# Reading a nanobody interface, mutation by mutation

The starting design is a nanobody set against a bacterial ubiquitin Mut7-C domain-containing protein, possibly just one domain of it. However plausible they look, all structures and binding effects here are computed, not measured.

Target: MVKVKLHLHLARFGEMGNKEFTINYEENMTLESLLKKLRIPKEEVGMFVVNGRWQDKNYIILDKDSIEIFPVYLGG

Starting binder: QVQLVESGGGSVQAGGSLRLSCVASGDTFRIYLMGWFRQAPGKEREGVAALLVDDGTTYYADSVKGRFTVSLDNAKNTVYLQMNSLKPEDTALYYCAALVPLSLTDPDESARDYWGQGTQVTVSA

Backbone model:
């Protein structure tokens, strides 16, 4: 199982509307593919944190990972 | 509106230290997440360190863990990046960024990111 926390308005994409939830582990799933699974537009995401460490979209998710996702809006 | 102003950049020899500052100012606002990014010539901008304002939780990129420390002075709306054991690979333009919720009372509401203009850090061998 993989833990997920969605920060700020990203919480609206959570399971049952919850900002914290779990998902099944899948081999070779990246943070980018997780966004697609959760139907989170990539444009709304600015930062991934895995187990307390900043990671990029190509990080390959491991079983029992704890993931936090933060929004970014690049305004003027 | 929120304005971010970085300072503290400069040139230093490998193994040296620098401390960057980022002062946030503007109309009434609350910062949710504040952090540092960097961009070296020919590379994409990357995250360096960030801090959750409410509880002080810090996050670091693997490349800087153990060498850089992010901290906050809430009274001054200032975030710092202490950079120790600097390497030539740390040479980059360093940006401060902040996520600011649109509502002071609902932290789950939409947020807007603000960026500084950047401060240059150059580390020579």
């Amino acid at each position: 199982m993989v833990k997920v926390k969605l920060h700020l308005h990203l919480a609206r994409f959570g399971e049952m509307g919850n900002k914290e939830f779990t998902i099944n582990y899948e081999e070779n799933m990246t943070l980018e593919s997780l966004l697609k699974k959760l139907r989170i537009p990539k444009e709304e995401v600015g930062m991934f944190v895995v187990n307390g460490r900043w990671q990029d979209k190509n990080y390959i998710i491991l079983d029992k990972d704890s993931i936090e996702i933060f929004p970014v809006y690049l305004g003027g | 509106q929120v304005q971010l102003v970085e300072s503290g950049g400069g040139s230093v020899q490998a193994g040296g230290s620098l401390r960057l500052s980022c002062v946030a100012s503007g109309d009434t606002f609350r910062i949710y997440l504040m952090g540092w990014f960097r961009q070296a010539p020919g590379k994409e901008r990357e995250g360096v360190a960030a801090l959750l304002v409410d509880d002080g939780t810090t996050y670091y990129a693997d490349s800087v863990k153990g060498r850089f420390t992010v901290s906050l002075d809430n009274a001054k709306n200032t975030v710092y990046l202490q950079m120790n054991s600097l390497k030539p690979e740390d040479t980059a333009l360093y940006y401060c960024a902040a996520l600011v919720p649109l509502s002071l009372t609902d932290p789950d509401e939409s947020a807007r990111d603000y960026w500084g203009q950047g401060t240059q850090v150059t580390v020579s061998a």

Numbering runs sequentially along each chain, not by an antibody scheme. The binder's CDR1 lies against target H7, L8 and F70. CDR2 and the nearby framework cover target M47, V49 and G52 to W54, while CDR3 reaches target H9 and the tail from P71 onward.

Each variant mutates the reference, the best design so far, which changes only when a variant beats it.

## L52F

Problem: Binder L52, in CDR2, rests on target F70. With L52F, is the binder predicted to hold on more firmly?

Solution: No, less firmly. F52 finds no stable contact, and binder Y59 loses its hydrogen bond to target E68. The ring may be too bulky here.

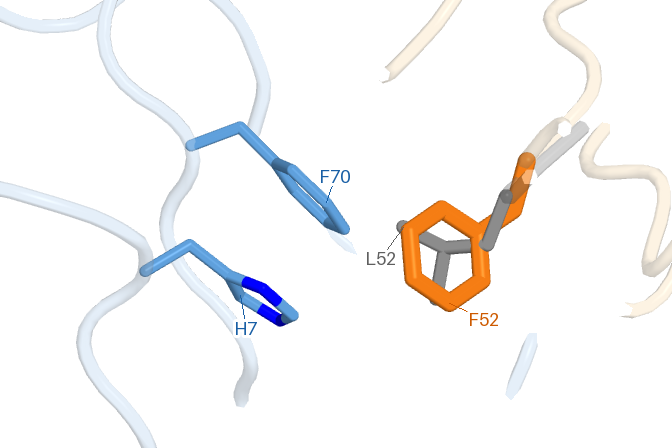
L52F near target H7 and F70, with the old side chain gray, the new one orange and target residues blue. In every panel, a dashed line is a polar contact in that particular model; the text counts only contacts that most of the models share.

## A111L

Problem: Binder A111, in CDR3, grazes target L8, H9 and Y73. Should A111L be expected to bind worse than the reference?

Solution: No, about the same. Leucine packs against target L8, H9 and P71, but lost contacts with target M47 and W54 may cancel the gain.

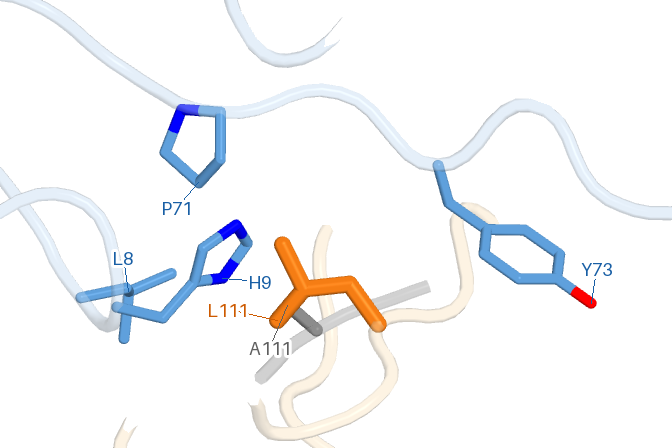
A111L with target L8, H9, P71 and Y73.

## Y32F, Y59D and S110D

Problem: Binder Y32 hydrogen-bonds to target H7 and touches L8 and F70. Binder Y59 covers target M47, V49, G52 and F70 and hydrogen-bonds to E68. Binder S110 brushes target H9. Do Y32F, Y59D and S110D push predicted affinity up or down?

Solution: Down sharply, with no reliable binding arrangement. Losing one tyrosine's hydroxyl and the other's ring could both matter, but the effects cannot be separated.

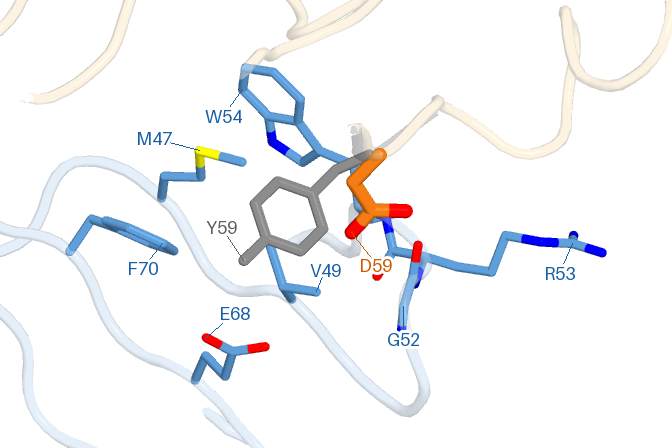
Y59D, overlaid on the reference pose, with target M47, V49, W54, E68 and F70.

## Y32N

Problem: Binder Y32, in CDR1, meets target H7, L8 and F70. Would Y32N give a firmer predicted hold?

Solution: No, a far weaker one, and the binder's placement becomes uncertain. Asparagine can hydrogen-bond, but probably lacks the reach and broad packing surface of tyrosine.

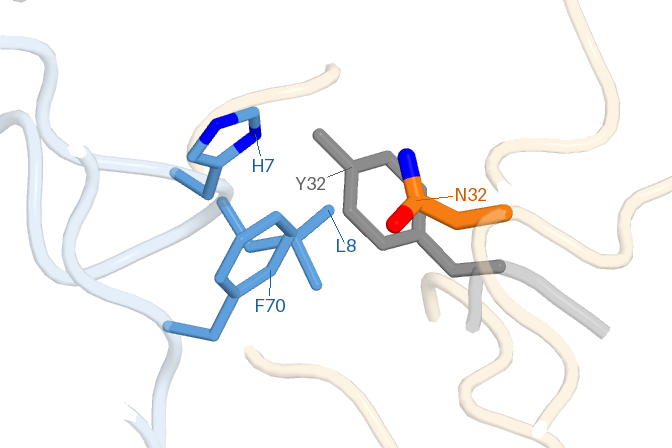
Y32N with target H7, L8 and F70.

## Y59K, L99M and A111L

Problem: Binder Y59 spans the target's strands, L99 touches target P71, and A111 skims target L8, H9 and Y73. Should Y59K, L99M and A111L together bind worse in the model?

Solution: Yes, far worse, with no dependable pose. A111L alone is tolerated, so suspicion falls on the other two, especially the loss of tyrosine's flat ring.

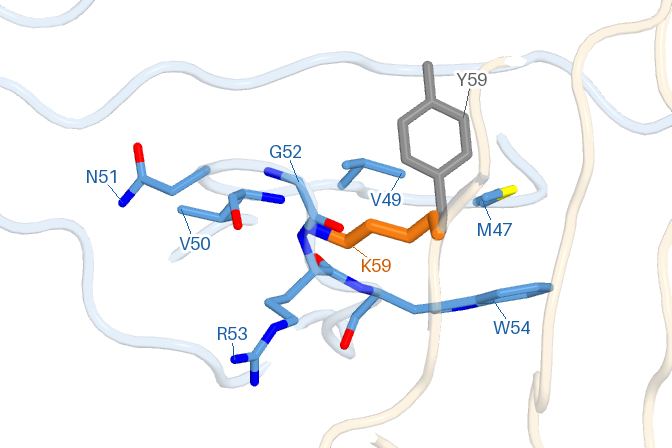
Y59K, overlaid on the reference pose, with target M47, V49, G52 and W54.

## L52E

Problem: Binder L52 leans on target F70. Does L52E move computed affinity up or down?

Solution: Neither, it seems. Glutamate keeps that contact despite sitting near the like charge of target E68. Binder Y59 again loses its hydrogen bond, so that loss alone is unlikely to explain the L52F result.

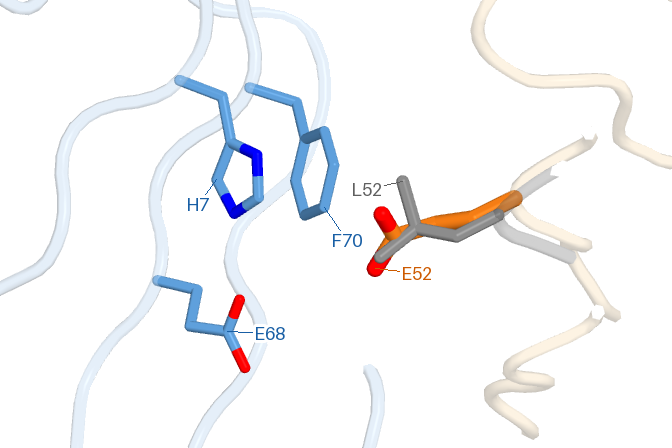
L52E with target H7, E68 and F70.

## L52F and L99F

Problem: Binder L52 and L99 touch target F70 and P71, respectively. With L52F and L99F, is the predicted grip firmer?

Solution: No, much looser, and no convincing pose emerges. L52F is already unfavorable alone, and a second ring may add crowding.

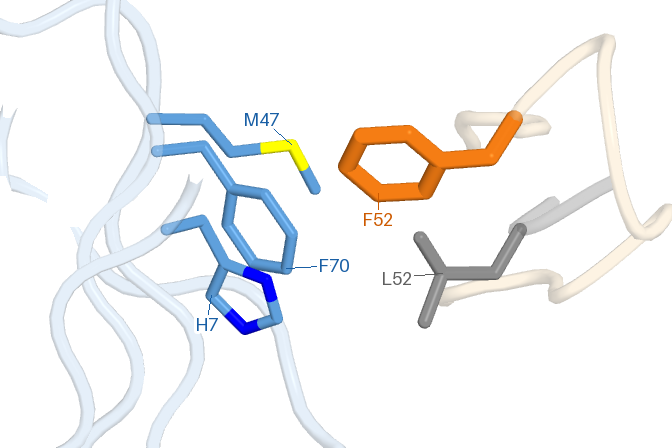
L52F with target H7, M47 and F70.

## Y32A, R112Q and D113M

Problem: Binder Y32 holds target H7, L8 and F70. In CDR3, R112 brushes the target's tail, while D113 packs against target V72 and Y73 and hydrogen-bonds to the latter's backbone. Is the Y32A, R112Q, D113M variant expected to bind worse?

Solution: Yes, far worse, with no trustworthy placement. Removing the Y32 ring could suffice, judging by Y32N, though the other mutations may contribute.

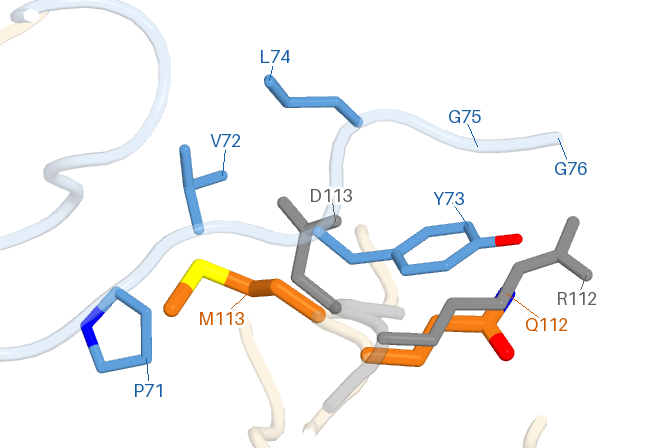
D113M and R112Q with target P71 through G76.

## D108S

Problem: Binder D108, in CDR3, shares a backbone hydrogen bond with target H9. Which way does D108S push predicted affinity?

Solution: Neither way, apparently. Serine only grazes target H9, but binder L33, F37 and A97 gain contact with target Y73, perhaps compensating.

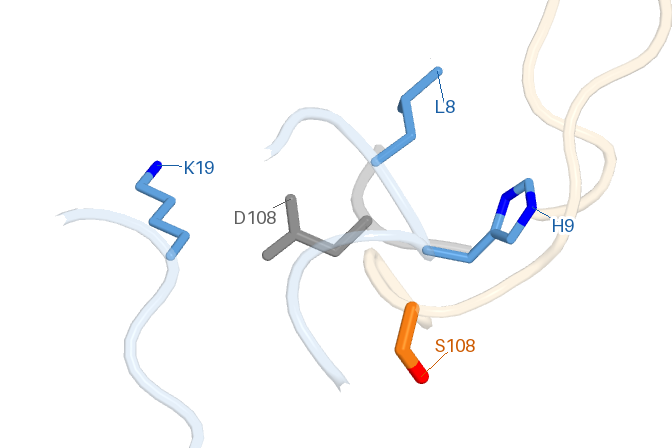
D108S with target L8, H9 and K19.

## Y32V and S110N

Problem: Binder Y32 sits on target H7, L8 and F70, and S110 lightly meets target H9. Would Y32V with S110N tighten the modelled hold?

Solution: No, it weakens greatly, and the pose is unresolved. Valine offers neither a ring nor a hydroxyl, a plausible cause, although S110N is not tested alone.

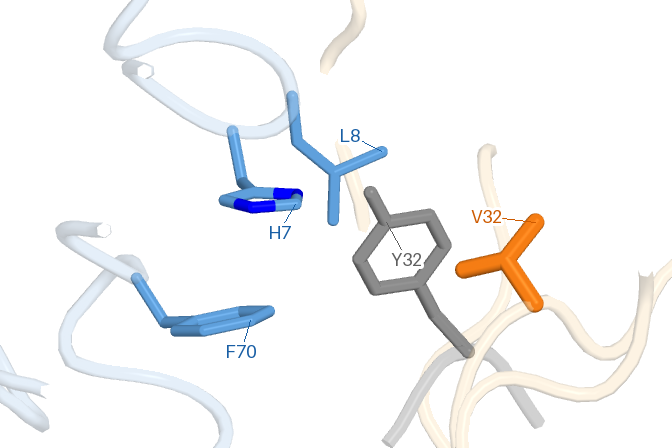
Y32V with target H7, L8 and F70.

## Y59E, D108T and S110A

Problem: Binder Y59 hydrogen-bonds to target E68 and covers its neighbors, while D108 and S110 meet target H9. Should Y59E, D108T and S110A be predicted to bind worse?

Solution: Yes, much worse, without a credible pose. Glutamate gives up aromatic packing and may repel target E68, but three changes leave the cause open.

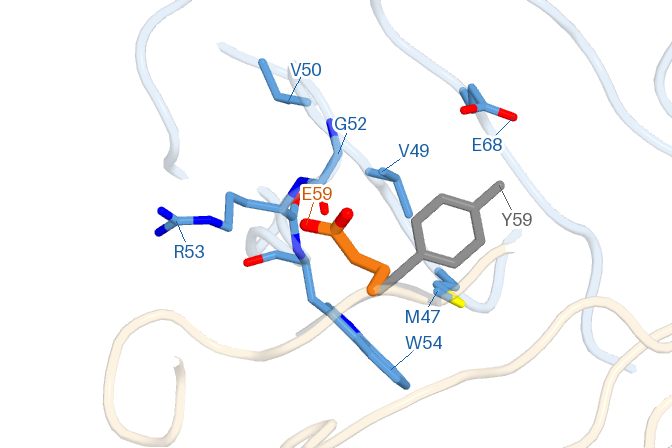
Y59E, overlaid on the reference pose, with target M47, V49, W54 and E68.

## D54S, D55S and A111V

Problem: Binder D54 and D55, in CDR2, have no lasting target contacts, and A111 skims target L8, H9 and Y73. Do D54S, D55S and A111V raise or lower computed affinity?

Solution: Neither, it seems. The serines stay unengaged, and valine packs against target L8, H9 and P71. As with A111L, extra packing here brings no evident benefit.

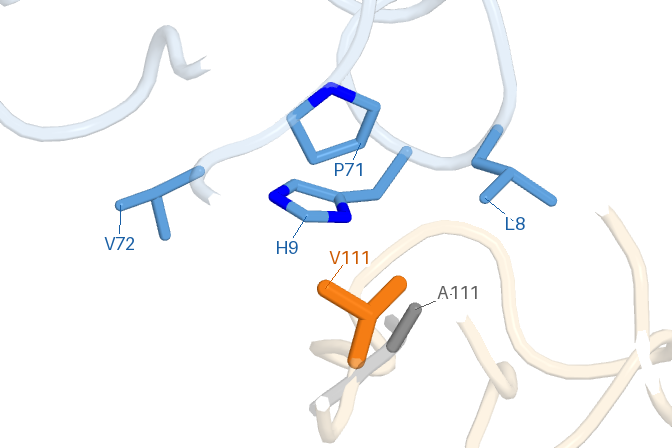
A111V with target L8, H9, P71 and V72.

## E109S and R112L

Problem: In CDR3, binder E109 brushes target L8 and H9, and R112 brushes target Y73, G75 and G76. With E109S and R112L, is the binder predicted to hold more firmly?

Solution: Yes, and this variant becomes the reference. S109 forms a backbone hydrogen bond with target H9, and binder D108 reaches target A11, while L112 has no stable contact. Shedding two long charged side chains may let the loop settle, though neither mutation can take sole credit.

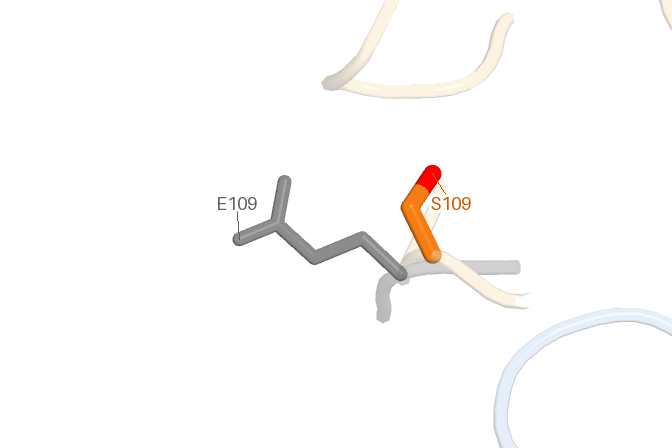
E109S, with no target residue near enough to draw.

## T58L

Problem: Binder T58, in CDR2, only just reaches target G52. Is T58L expected to bind worse than the new reference?

Solution: No, better, so it is carried forward. Leucine makes equally little contact, but neighboring binder Y59 now packs against target W54, suggesting an indirect effect.

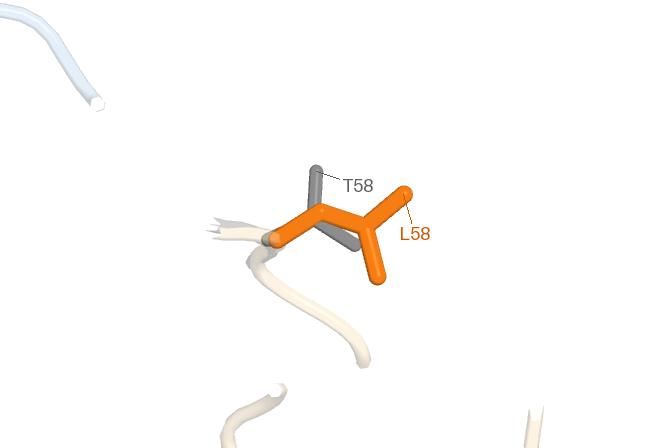
T58L, with no target residue close enough to show.

## L99F, P101L and D113V

Problem: In this reference, binder L99 touches target Y73, and P101 grazes target L8. Binder D113 packs against target Y73 and L74 and hydrogen-bonds to the L74 and G75 backbone. Do L99F, P101L and D113V send predicted affinity up or down?

Solution: Up, and all three join the reference. F99 bridges target M47 and Y73, V113 pairs backbone to backbone with target L74 and G76, and L101 still only grazes target L8. Binder L112 now meets target G76, and S110 hydrogen-bonds to target H9. Hydrophobic side chains may suit the tail, and L99F evidently can work in this setting, without L52F.

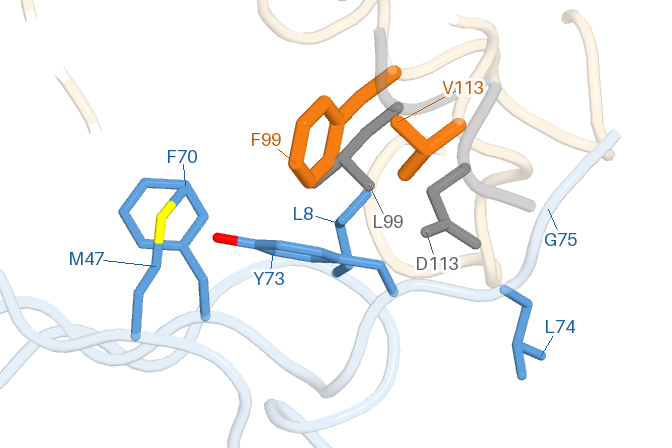
D113V and L99F with target M47, F70, Y73, L74 and G75.

## F99L, L112R and V113T

Problem: Binder F99 bridges target M47 and Y73, while L112 and V113 lie along the target's tail. Would F99L, L112R and V113T give a firmer predicted hold?

Solution: No, a far weaker one. L99 touches target L8 instead, R112 disengages, and T113 keeps target Y73 and a hydrogen bond to L74 but loses G76. Together they probably loosen the tail.

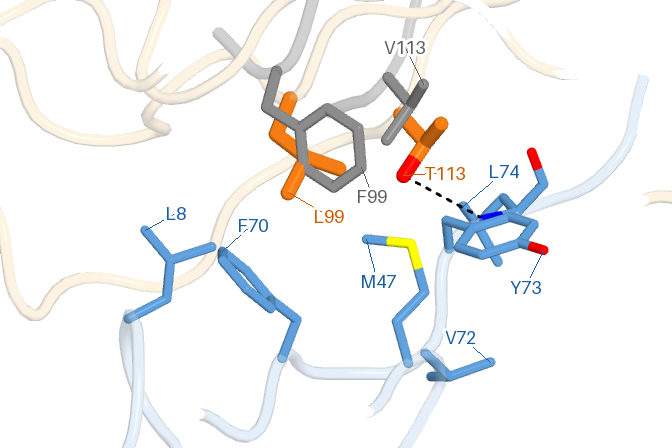
V113T and F99L with target L8, M47, Y73 and L74.

## Y32H, D108H and V113H

Problem: Binder Y32 hydrogen-bonds to target H7. Binder D108 meets target H9 and A11 and now forms a salt bridge with target K19, while V113 pairs with the tail. Should Y32H, D108H and V113H bind worse in the model?

Solution: Yes, far worse. H113 preserves the tail pairing, but H32 loses target H7, and H108 loses both the salt bridge and its backbone bond to target H9. Those losses are the likelier causes.

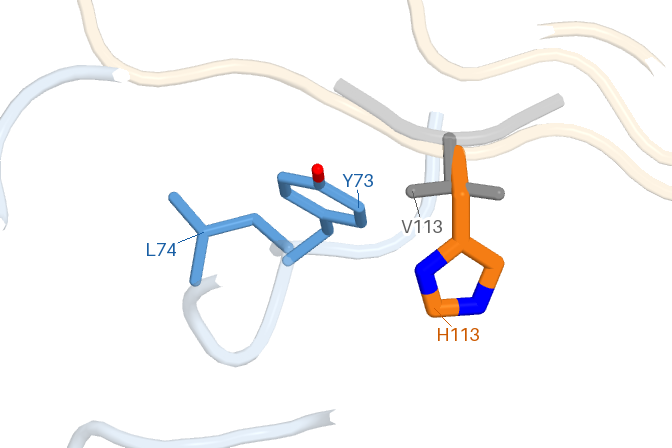
V113H with target Y73 and L74.

## L102I and A111Y

Problem: In CDR3, binder L102 has no stable target contact, and A111 rests on target L8. Do L102I and A111Y push expected affinity up or down?

Solution: Down, so the reference stays. I102 remains unengaged. Y111 packs against target L8, H9 and P71 and hydrogen-bonds to the V72 backbone, but binder S109 and S110 lose their bonds to target H9. The large ring may displace its neighbors.

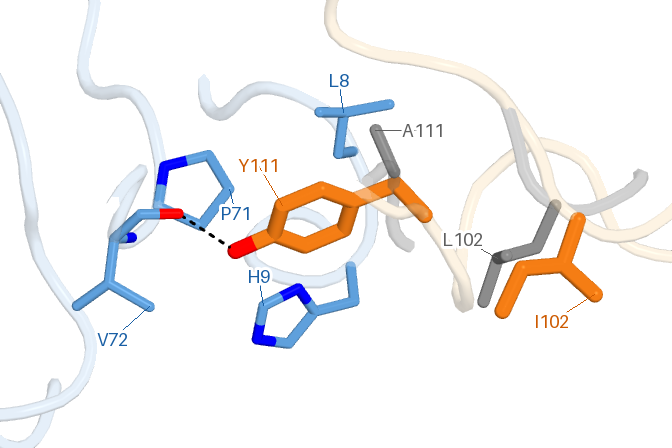
A111Y and L102I with target L8, H9, P71 and V72.

## The final design

The best design carries T58L, L99F, P101L, E109S, R112L and D113V. It is predicted to bind far better than the start, with a confidently modelled interface.

Final binder: QVQLVESGGGSVQAGGSLRLSCVASGDTFRIYLMGWFRQAPGKEREGVAALLVDDGTLYYADSVKGRFTVSLDNAKNTVYLQMNSLKPEDTALYYCAAFVLLSLTDPDSSALVYWGQGTQVTVSA

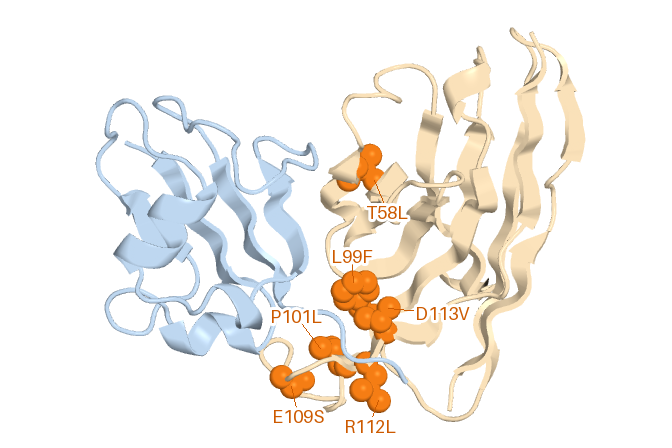
The final complex, with the target pale blue, the binder pale orange and side chains that differ from the start as orange spheres.

## What this target wants

The predictions favor tyrosine at binder 32, against target H7 and L8, and at binder 59, across target V49, G52, W54, E68 and F70. Every variant replacing either fares far worse, although only Y32N is tested alone. Nearby, binder Y60 pairs with the target backbone, acidic D62 meets target R53, and leucine at binder 58 seems to help indirectly.

In CDR3, they favor aspartate at 108 near target K19 and small residues at 109 to 111 beside target L8 and H9. Binder F99, L112 and V113 supply hydrophobic packing around target M47 and the tail, reinforced by backbone hydrogen bonds.

They argue against phenylalanine at binder 52 and, less certainly, tyrosine at 111 or a return to arginine at 112. Added bulk appears useful only when the surrounding contacts can accommodate it.